The surface this antibody Fv covers on its target, a RelE/ParE family toxin from a type II toxin-antitoxin system of Hyphomicrobiales, has two characters. Helices and neighboring strands present a largely hydrophobic face, and beside it lies a region rich in arginine.

Target sequence: MKRRSIIYAPAAGDDLDWIYDTIAQAGTPAIASGFEQSIRAFCEGLEYGAERGTLHSELRQGLRTIGFARRVTVAFTVEDRRVVILRIFYGGRDWEADFG

Starting design: VH: QVQLVESGGGVVRPGRSLRLSCAASGFTFSSHNMNWVRQAPGKGLEWVAYINSDGSEKYYRDSVKGRFTISRDDSKNTLYLQMNSLRTEDTAVYYCAREPIGSLETLDPSETGDVWGLGTTVTVSS VL: DIVMTQSPLSLSVTPGEPASISCRSSQSSQEPLAQFFLDWYLQKPGHSPQLLIYLIVLRNSGVPDRFSGSGSGTEYTLKISRVEAEDVGVYYCMQIFEDSDTFGQGTKLEIK

Computed backbone of the complex, before any changes:
């Protein structure tokens, strides 16, 4: 089983920051931190068996998306030694527009 | 204006089939996850089926698995529910619903909230 | 089987007074992420449902700030700080799991 490092692109970092800030303002830092950590844990799980999800080569070579608890979409690519997390979206919208 | 319009409901006998349609307008249908939700007369809401934006994931409540099929045709902005082997317990108003998404600052407001149709009535009786 | 239990099932409130509706999930350990995907819906008499709150705490666009959500783990609360006549209807919590959604049984809110 091939192990790969998980790398978050700057835009994915910004997506996580937005998610945290939005929830923390409306609720509590504890809810925001718990949700962000759950997303990060899911992304870290791609360390093994990373060739999952749906391939969207029509939008961008090597682009993959995978649903996380149905309400979050993770966009990523799989390289020989790394998985690059490109974006994190809530719901089904916008990921196609961002890569088209 | 953002709208979902269901059709295809009717009165049928047990064991028969119906196909529900849901016509979408006023938003980018292909970018949204969709649900069917039903409500039996005088009862609460009950989730029926889910399809994600690209159609790659479909889920069903246990009581309809193997009998109902959700599908979408993005070229026609239409969501479908094929209902086979109907039972009296399937009697309900069936709502088509757009799953909400969180807003980013640049999102068109028409793309962010939930949207529901008015429902179409399915009656299964002898 | 996952069950979402709402309390109370019926609520009669004087206009201007607060209201509180509880929702408890029977599921916590198998899908820990599901704890965050908790929505609240309102179905006004004669209307389709409408989303009030998602991700436990986030108000949907156009929802007044007198509505607030809270909770963690398996226990969730919707609060209305001052009930208005337009708030009449049936309130549902709904939790999203990997392969299913589950609504609570509903809480009917009426004006005294």
């Amino acid at each position: 089983m091939k192990r790969r490092s998980i790398i978050y692109a700057p835009a994915a970092g910004d997506d996580l920051d937005w998610i945290y800030d939005t929830i923390a303002q409306a609720g509590t830092p504890a809810i925001a931190s718990g949700f962000e950590q759950s997303i990060r844990a899911f992304c870290e799980g791609l360390e093994y068996g990373a060739e999952r999800g749906t391939l969207h080569s029509e939008l961008r070579q090597g682009l993959r998306t995978i649903g996380f608890a149905r309400r979050v979409t993770v966009a990523f690519t799989v390289e020989d030694r790394r998985v690059v997390i490109l974006r994190i979206f809530y719901g089904g919208r916008d990921w196609e527009a961002d890569f088209g | 204006q953002v709208q979902l319009v269901e059709s295809g409901g009717g009165v049928v006998r047990p064991g028969r089939s119906l196909r529900l349609s849901c016509a979408a307008s006023g938003f980018t249908f292909s970018s949204h996850n969709m649900n069917w939700v039903r409500q039996a007369p005088g009862k609460g809401l009950e989730w029926v089926a889910y399809i994600n934006s690209d159609g790659s994931e479909k889920y069903y409540r246990d009581s309809v698995k193997g009998r109902f099929t959700i599908s979408r045709d993005d070229s026609k902005n239409t969501l479908y529910l094929q209902m086979n082997s109907l039972r009296t317990e399937d009697t309900a108003v069936y709502y088509c619903a757009r799953e909400p998404i969180g807003s980013l600052e640049t999102l068109d407001p028409s793309e962010t909230g939930d949207v529901w149709g008015l429902g179409t009535t399915v009656t299964v009786s002898s | 089987d996952i069950v979402m239990t709402q309390s109370p099932l019926s609520l009669s409130v004087t206009p201007g007074e607060p209201a509180s509706i509880s929702c408890r999930s029977s599921q916590s350990s198998q899908e820990p992420l599901a704890q965050f995907f908790l929505d609240w819906y309102l179905q006004k008499p004669g209307h389709s449902p409408q989303l009030l709150i998602y991700l436990i705490v986030l108000r949907n666009s156009g929802v007044p700030d007198r509505f607030s959500g809270s909770g963690s783990g398996t226990e969730y609360t919707l609060k209305i700080s001052r009930v208005e006549a337009e708030d009449v209807g049936v309130y549902y919590c709904m939790q999203i799991f990997e392969d299913s959604d589950t609504f609570g049984q509903g809480t009917k809110l009426e004006i005294k």

Numbering is sequential along each chain. Antibody residues are always marked heavy or light, and unmarked residues belong to the target. Every structure here is modelled, and every statement about binding comes from prediction rather than measurement.

At the start, the light chain lies across I23, I31, F35 and F68, while the third heavy loop reaches W18, G91 and R93. Both chains meet R70 and R71. Each round mutates the baseline, meaning the best design so far.

Heavy I101D, the first mutation, leaves predicted binding about the same. The isoleucine rests against G91 and R93, whereas aspartate only grazes Y90, G91 and G92, and heavy L107 also loses touch with R93. These nonpolar contacts seem to contribute little, and the starting design remains the baseline.

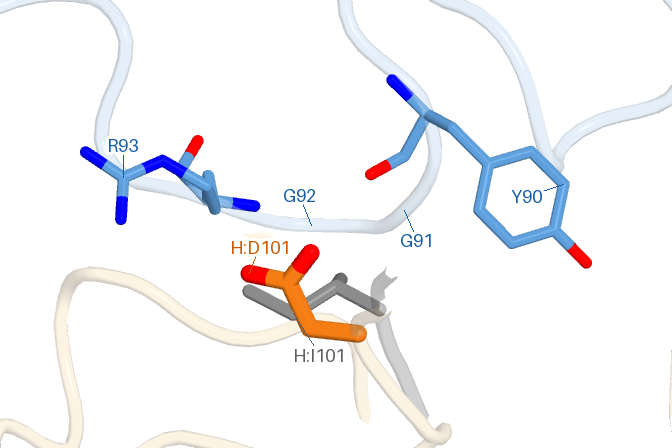
Heavy I101D is shown near Y90, G91, G92 and R93, with the old side chain gray, the new one orange and target residues blue. Only one of the repeated predictions is pictured each time, with dashes for its possible hydrogen bonds; some don't hold up in repeat predictions, and the text doesn't count them.

Round 2 combines heavy P100A/light F36L and is predicted to impair binding. Heavy position 100 has only marginal contacts before and after. Light F36 lies against G34 and F35, but the leucine meets I23 and A26 in a shifted pose, where light L33 leaves F68 and the backbones of light F97 and light S100 lose their hydrogen bonds to R70. Removing a proline can loosen a loop, but either mutation could be responsible, and both are dropped.

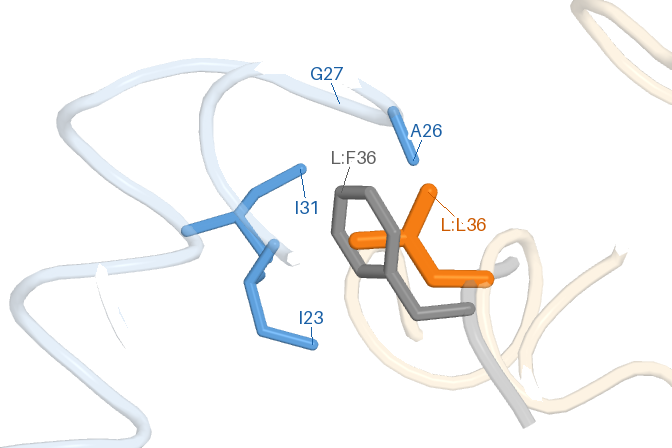
Light F36L near I23, A26, G27 and I31, with the old binder laid onto the new pose.

With light I96E, the modelled interface is about as good as before. Isoleucine sits against R71, and glutamate forms salt bridges with both R70 and R71, while heavy E99 fits less closely against R71. The cost of stripping water from a new charge may cancel the attraction, and the baseline stands.

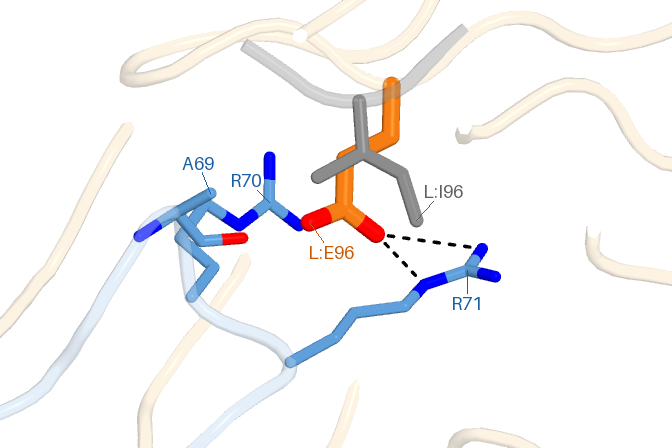
Light I96E beside A69, R70 and R71.

In round 4, heavy G102M is predicted to bind far more tightly. Glycine, in the third heavy loop, hardly reaches Y90. Methionine nestles against W18, I19 and Y90, and its backbone hydrogen-bonds to that of Y90. The flexible, nonpolar side chain plausibly fills a hydrophobic space that glycine leaves empty. Elsewhere, hydrogen bonds form from heavy Y50 to the R70 backbone, heavy S56 to T54 and heavy S103 to R93, although heavy I101 and heavy L107 release R93. This design becomes the baseline.

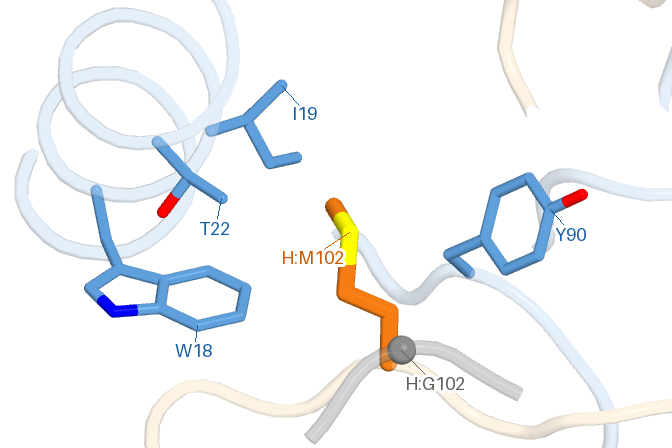
Heavy G102M among W18, I19, T22 and Y90.

Heavy E105R, farther along that loop, is computed to be unfavorable. Glutamate forms salt bridges with R87 and R93, whereas arginine brings a positive charge close to R87. The hydrogen bonds from heavy S56 to T54 and heavy S103 to R93 also disappear. Repulsion between like charges is a likely contributor, and the glutamate stays.

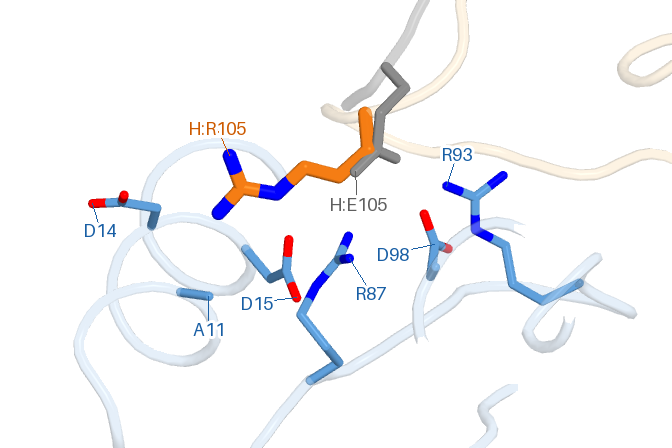
Heavy E105R with D14, D15, R87, R93 and D98 around it.

Light I96V makes no appreciable difference to predicted binding in round 6. Valine is one carbon smaller than isoleucine but has the same branching and still leans on R71, so the extra carbon appears dispensable. The baseline keeps its isoleucine.

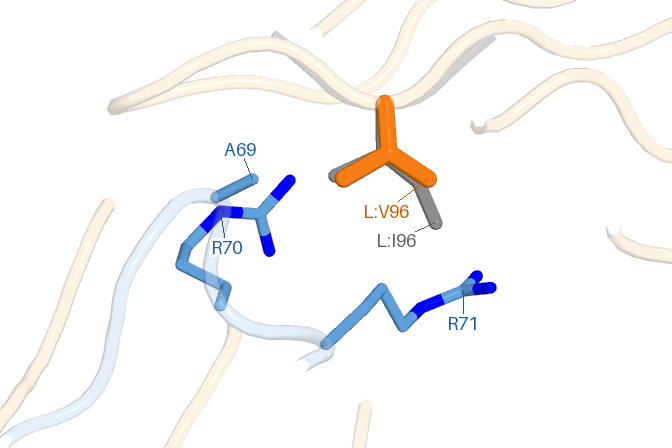
Light I96V next to A69, R70 and R71.

Next, light F36V is computed to be roughly neutral. The ring in the first light loop covers I31, G34 and F35 on a target helix, while valine merely brushes F35, and heavy Y50 loses its hydrogen bond to the R70 backbone. The contacts do not explain why these losses cost so little. The mutation is not kept.

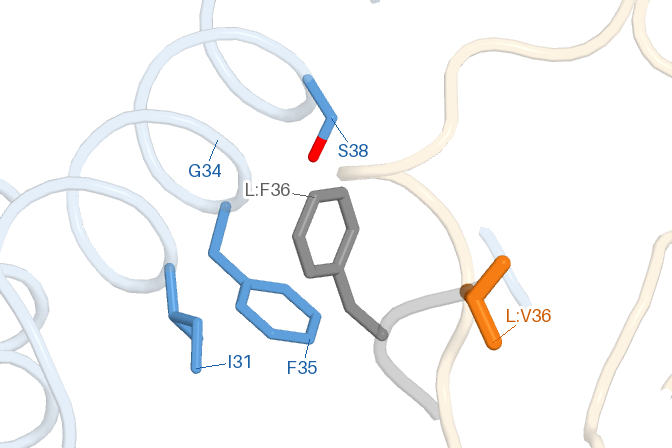
Light F36V facing I31, G34, F35 and S38.

Round 8 brings heavy S103E/light I56G, and the modelled interface deteriorates sharply. At heavy position 103, a hydrogen bond to R93 becomes a salt bridge, but heavy E105 loses its own bridges to R87 and R93. Glycine removes the contact of light I56 with I31, while heavy D54 gains one with H56. Lost hydrophobic cover, a looser loop or competition between the glutamates could each matter. The two mutations cannot be separated here, and neither is retained.

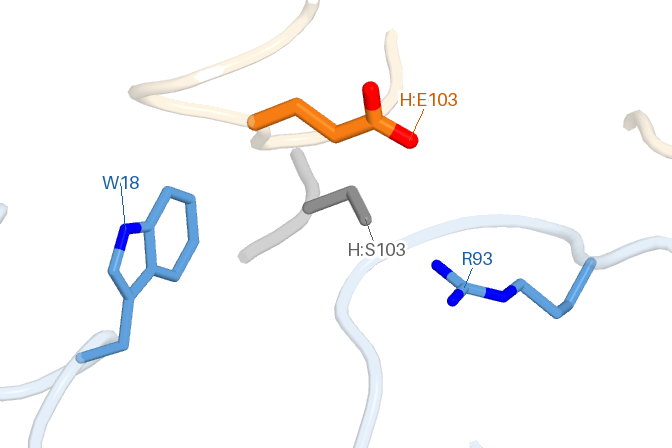
Heavy S103E near W18 and R93.

Heavy S103T is predicted to bind about as tightly as the baseline. Threonine retains a hydroxyl group and with it the hydrogen bond to R93. Heavy S31 settles against R93 and heavy L104 against D15, while heavy E105 comes near the like-charged D98. These small changes may offset one another, and serine stays.

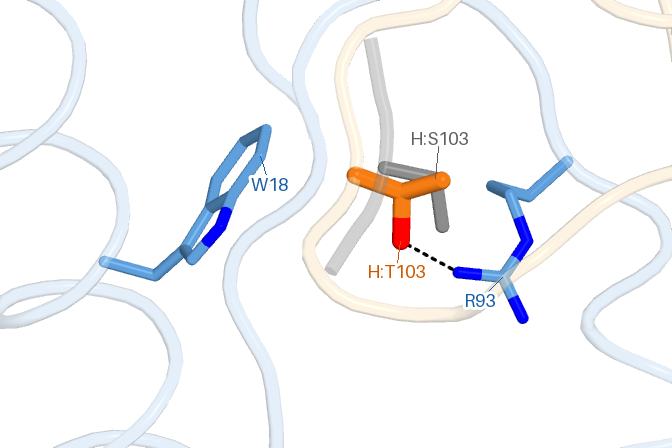
Heavy S103T alongside W18 and R93.

In round 10, light F37Y leaves the modelled interface essentially level. Phenylalanine is surrounded by F35, A69, R71, V72 and Y90, and tyrosine keeps those neighbors except V72. The shared aromatic ring probably does the work, with the hydroxyl adding no evident benefit. The baseline is unchanged.

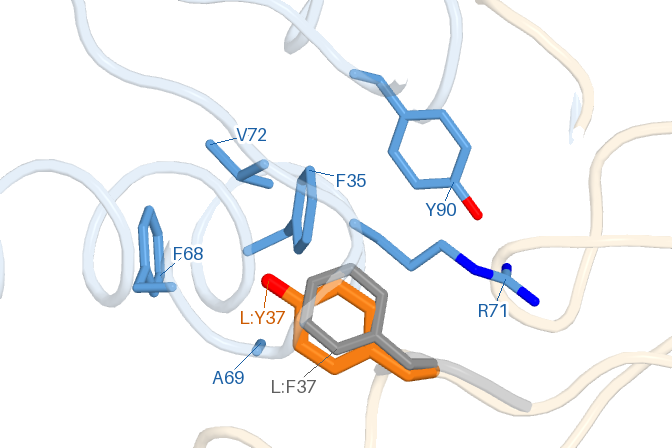
Light F37Y amid F35, A69, R71, V72 and Y90.

Heavy N33L, in the first heavy loop, is computed to be neutral. Asparagine skims R70, G91 and G92, and leucine fits more closely against the two glycines. Glycines offer little nonpolar surface to bury, which may be why the closer fit earns nothing. Asparagine is retained.

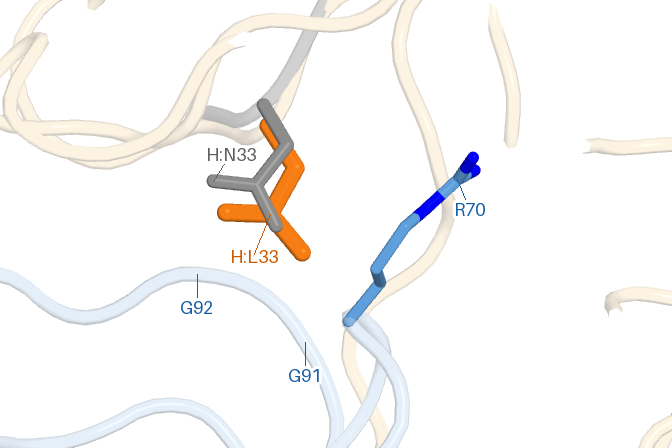
Heavy N33L by R70, G91 and G92.

The design in round 12, heavy M102Y/light F97R, is predicted to bind more weakly. Tyrosine gives up methionine's contacts with W18 and I19, lies against R71, Y90 and G91, and hydrogen-bonds to R71. Its backbone hydrogen bond moves from Y90 to G91. Heavy S31 loses its hold on R93 and D94, and heavy Y50 its bond to R70, though light L55 gains I23. Light position 97 scarcely meets R70 with either side chain. Vacating the hydrophobic site is a plausible cause, but the added positive charge near R70 may also count. Both mutations are discarded.

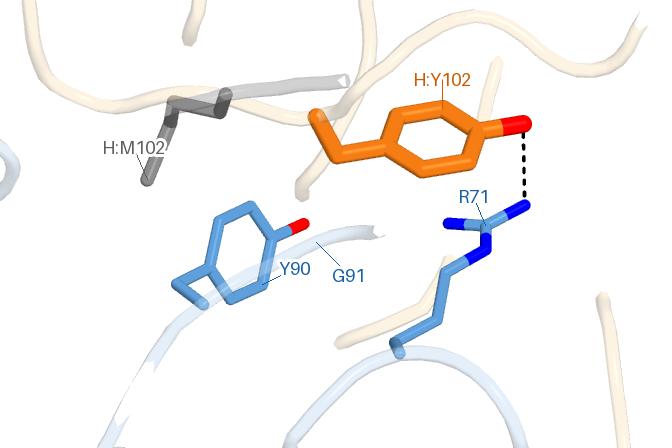
Heavy M102Y near R71, Y90 and G91, with the old binder laid onto the new pose.

Light L33W is predicted to improve binding. Leucine, in the first light loop, touches S38, F68 and A69, while tryptophan concentrates on F68 and A69. Nearby, light F37 trades Y90 for F68. The broad indole ring may cover this nonpolar patch more fully than leucine can. The mutation joins heavy G102M in the baseline.

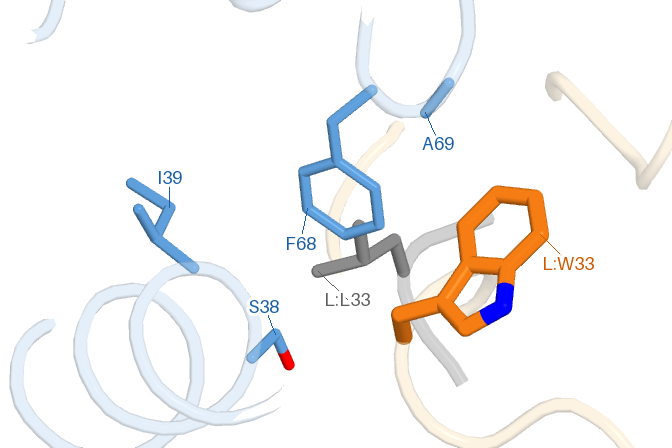
Light L33W beside S38, I39, F68 and A69.

Round 14 pairs heavy S31N/light I96V, and the modelled interface improves. Asparagine keeps serine's backbone hydrogen bond to R93 and its contact with D94, and now also lies against R93. Valine touches A69 as well as R71. Light D101 takes over a salt bridge to R71 from light D39, and heavy L104 leaves D14. Light I96V alone is neutral in round 6, which points toward the asparagine, but that baseline differs and heavy S31N is not tested alone. Both mutations are carried forward.

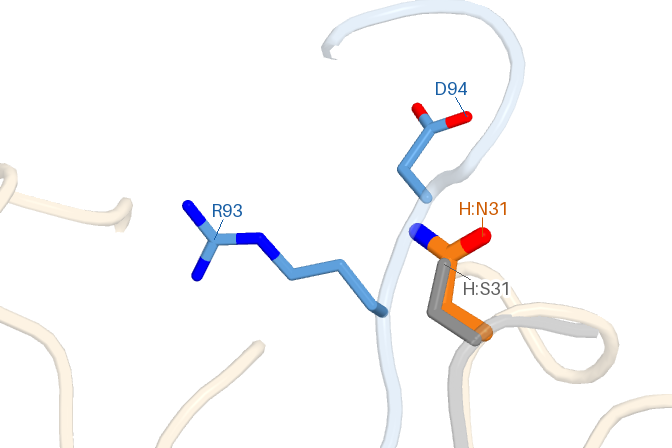
Heavy S31N next to R93 and D94.

Light V57Y, in the second light loop, is predicted to impair binding. Valine sits against A26 and G27. Tyrosine keeps those contacts and extends to I31, which light I56 no longer touches. The bulky ring may displace a neighbor better suited to that spot, and valine stays.

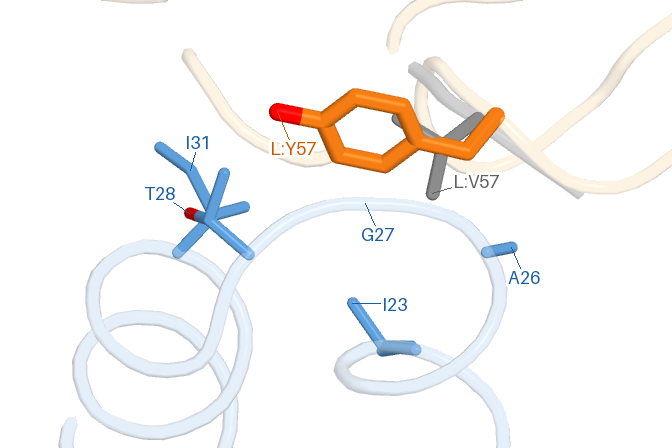
Light V57Y near I23, A26, G27 and I31.

Predicted binding holds steady with heavy S103M in round 16. Serine's hydrogen bond to R93 gives way to a glancing contact with W18, heavy E105 loses its salt bridges to R87 and R93, and light F37 regains Y90. Those polar links thus seem expendable, suggesting that their loss alone explains neither round 5 nor round 8. The baseline keeps serine.

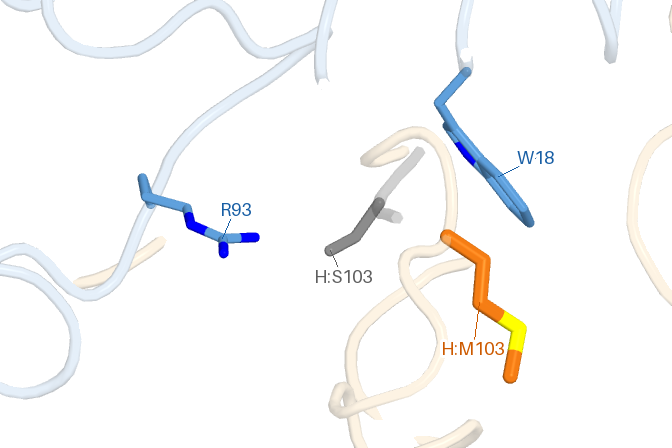
Heavy S103M with W18 and R93.

Light Y54V, a framework mutation, is computed to be neither favorable nor unfavorable. Both side chains touch Y90, and heavy L104 recovers its contact with D14. A smaller nonpolar group apparently suffices here, but with no gain the tyrosine remains.

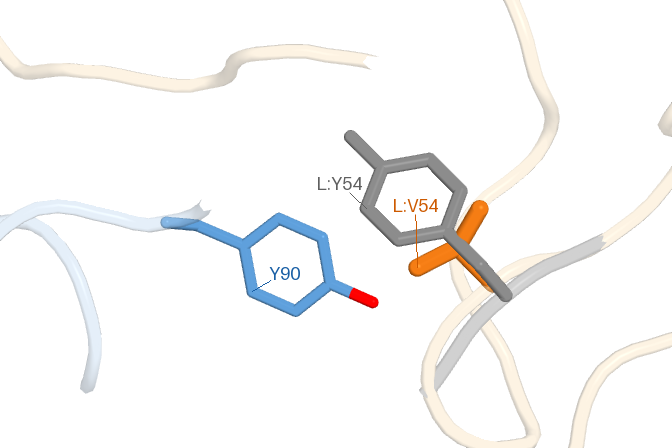
Light Y54V beside Y90.

With light D101A, in the third light loop, the antibody is predicted to bind more weakly. Aspartate forms salt bridges with R70 and R71, while alanine only just reaches R70. Heavy E99 loosens against R71, heavy I101 leaves G92 and light V96 leaves A69. New contacts from heavy W47 and heavy Y50 to R70, and from heavy L104 to D14, do not compensate. The adjacent arginines probably benefit from a negative partner here, and aspartate is retained.

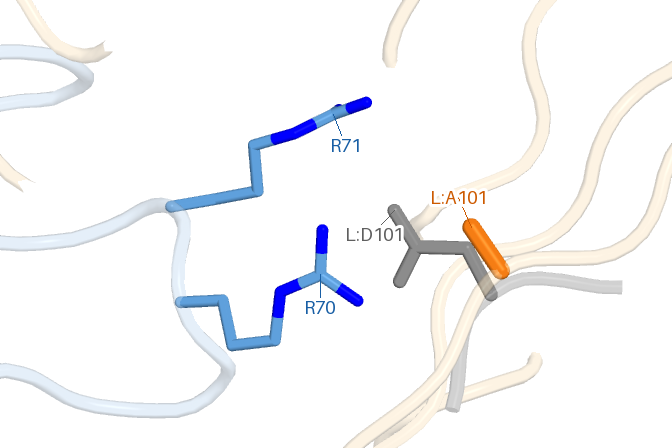
Light D101A facing R70 and R71.

The best design overall is that of round 14, carrying heavy S31N/G102M and light L33W/I96V. It is predicted to bind far more tightly than the start, and its interface is modelled with confidence.

Final design: VH: QVQLVESGGGVVRPGRSLRLSCAASGFTFSNHNMNWVRQAPGKGLEWVAYINSDGSEKYYRDSVKGRFTISRDDSKNTLYLQMNSLRTEDTAVYYCAREPIMSLETLDPSETGDVWGLGTTVTVSS VL: DIVMTQSPLSLSVTPGEPASISCRSSQSSQEPWAQFFLDWYLQKPGHSPQLLIYLIVLRNSGVPDRFSGSGSGTEYTLKISRVEAEDVGVYYCMQVFEDSDTFGQGTKLEIK

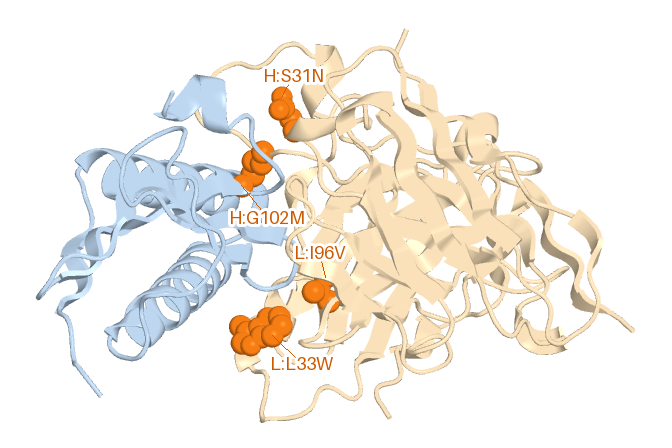
The whole final complex, with the target pale blue, the binder pale orange and the side chains that differ from the start as orange spheres.

On the hydrophobic face, the predictions favor above all a flexible nonpolar side chain at heavy position 102, where methionine reaches W18 and Y90 and its backbone pairs with that of Y90. They also favor a broad aromatic ring at light position 33, over F68 and A69. Either phenylalanine or tyrosine serves at light position 37, and aliphatic residues at light positions 55 to 58 cover the helices around I23, A26, I31 and F35.

Among the arginines, the predictions favor an acid at light position 101 for R70 and R71, in a design where heavy E99 also pairs with R71. Asparagine at heavy position 31, against R93 and D94, is favored together with valine at light position 96. Heavy positions 33, 101 and 103 and light positions 36 and 54 tolerate the single mutations tried, and an extra salt bridge does not guarantee a predicted gain.

The predictions argue against a positive charge at heavy position 105, a bulky ring at light position 57 and removal of the acid at light position 101. Heavy P100A/light F36L, heavy M102Y/light F97R and especially heavy S103E/light I56G are also computed to be unfavorable, though that evidence applies to each pair as a whole.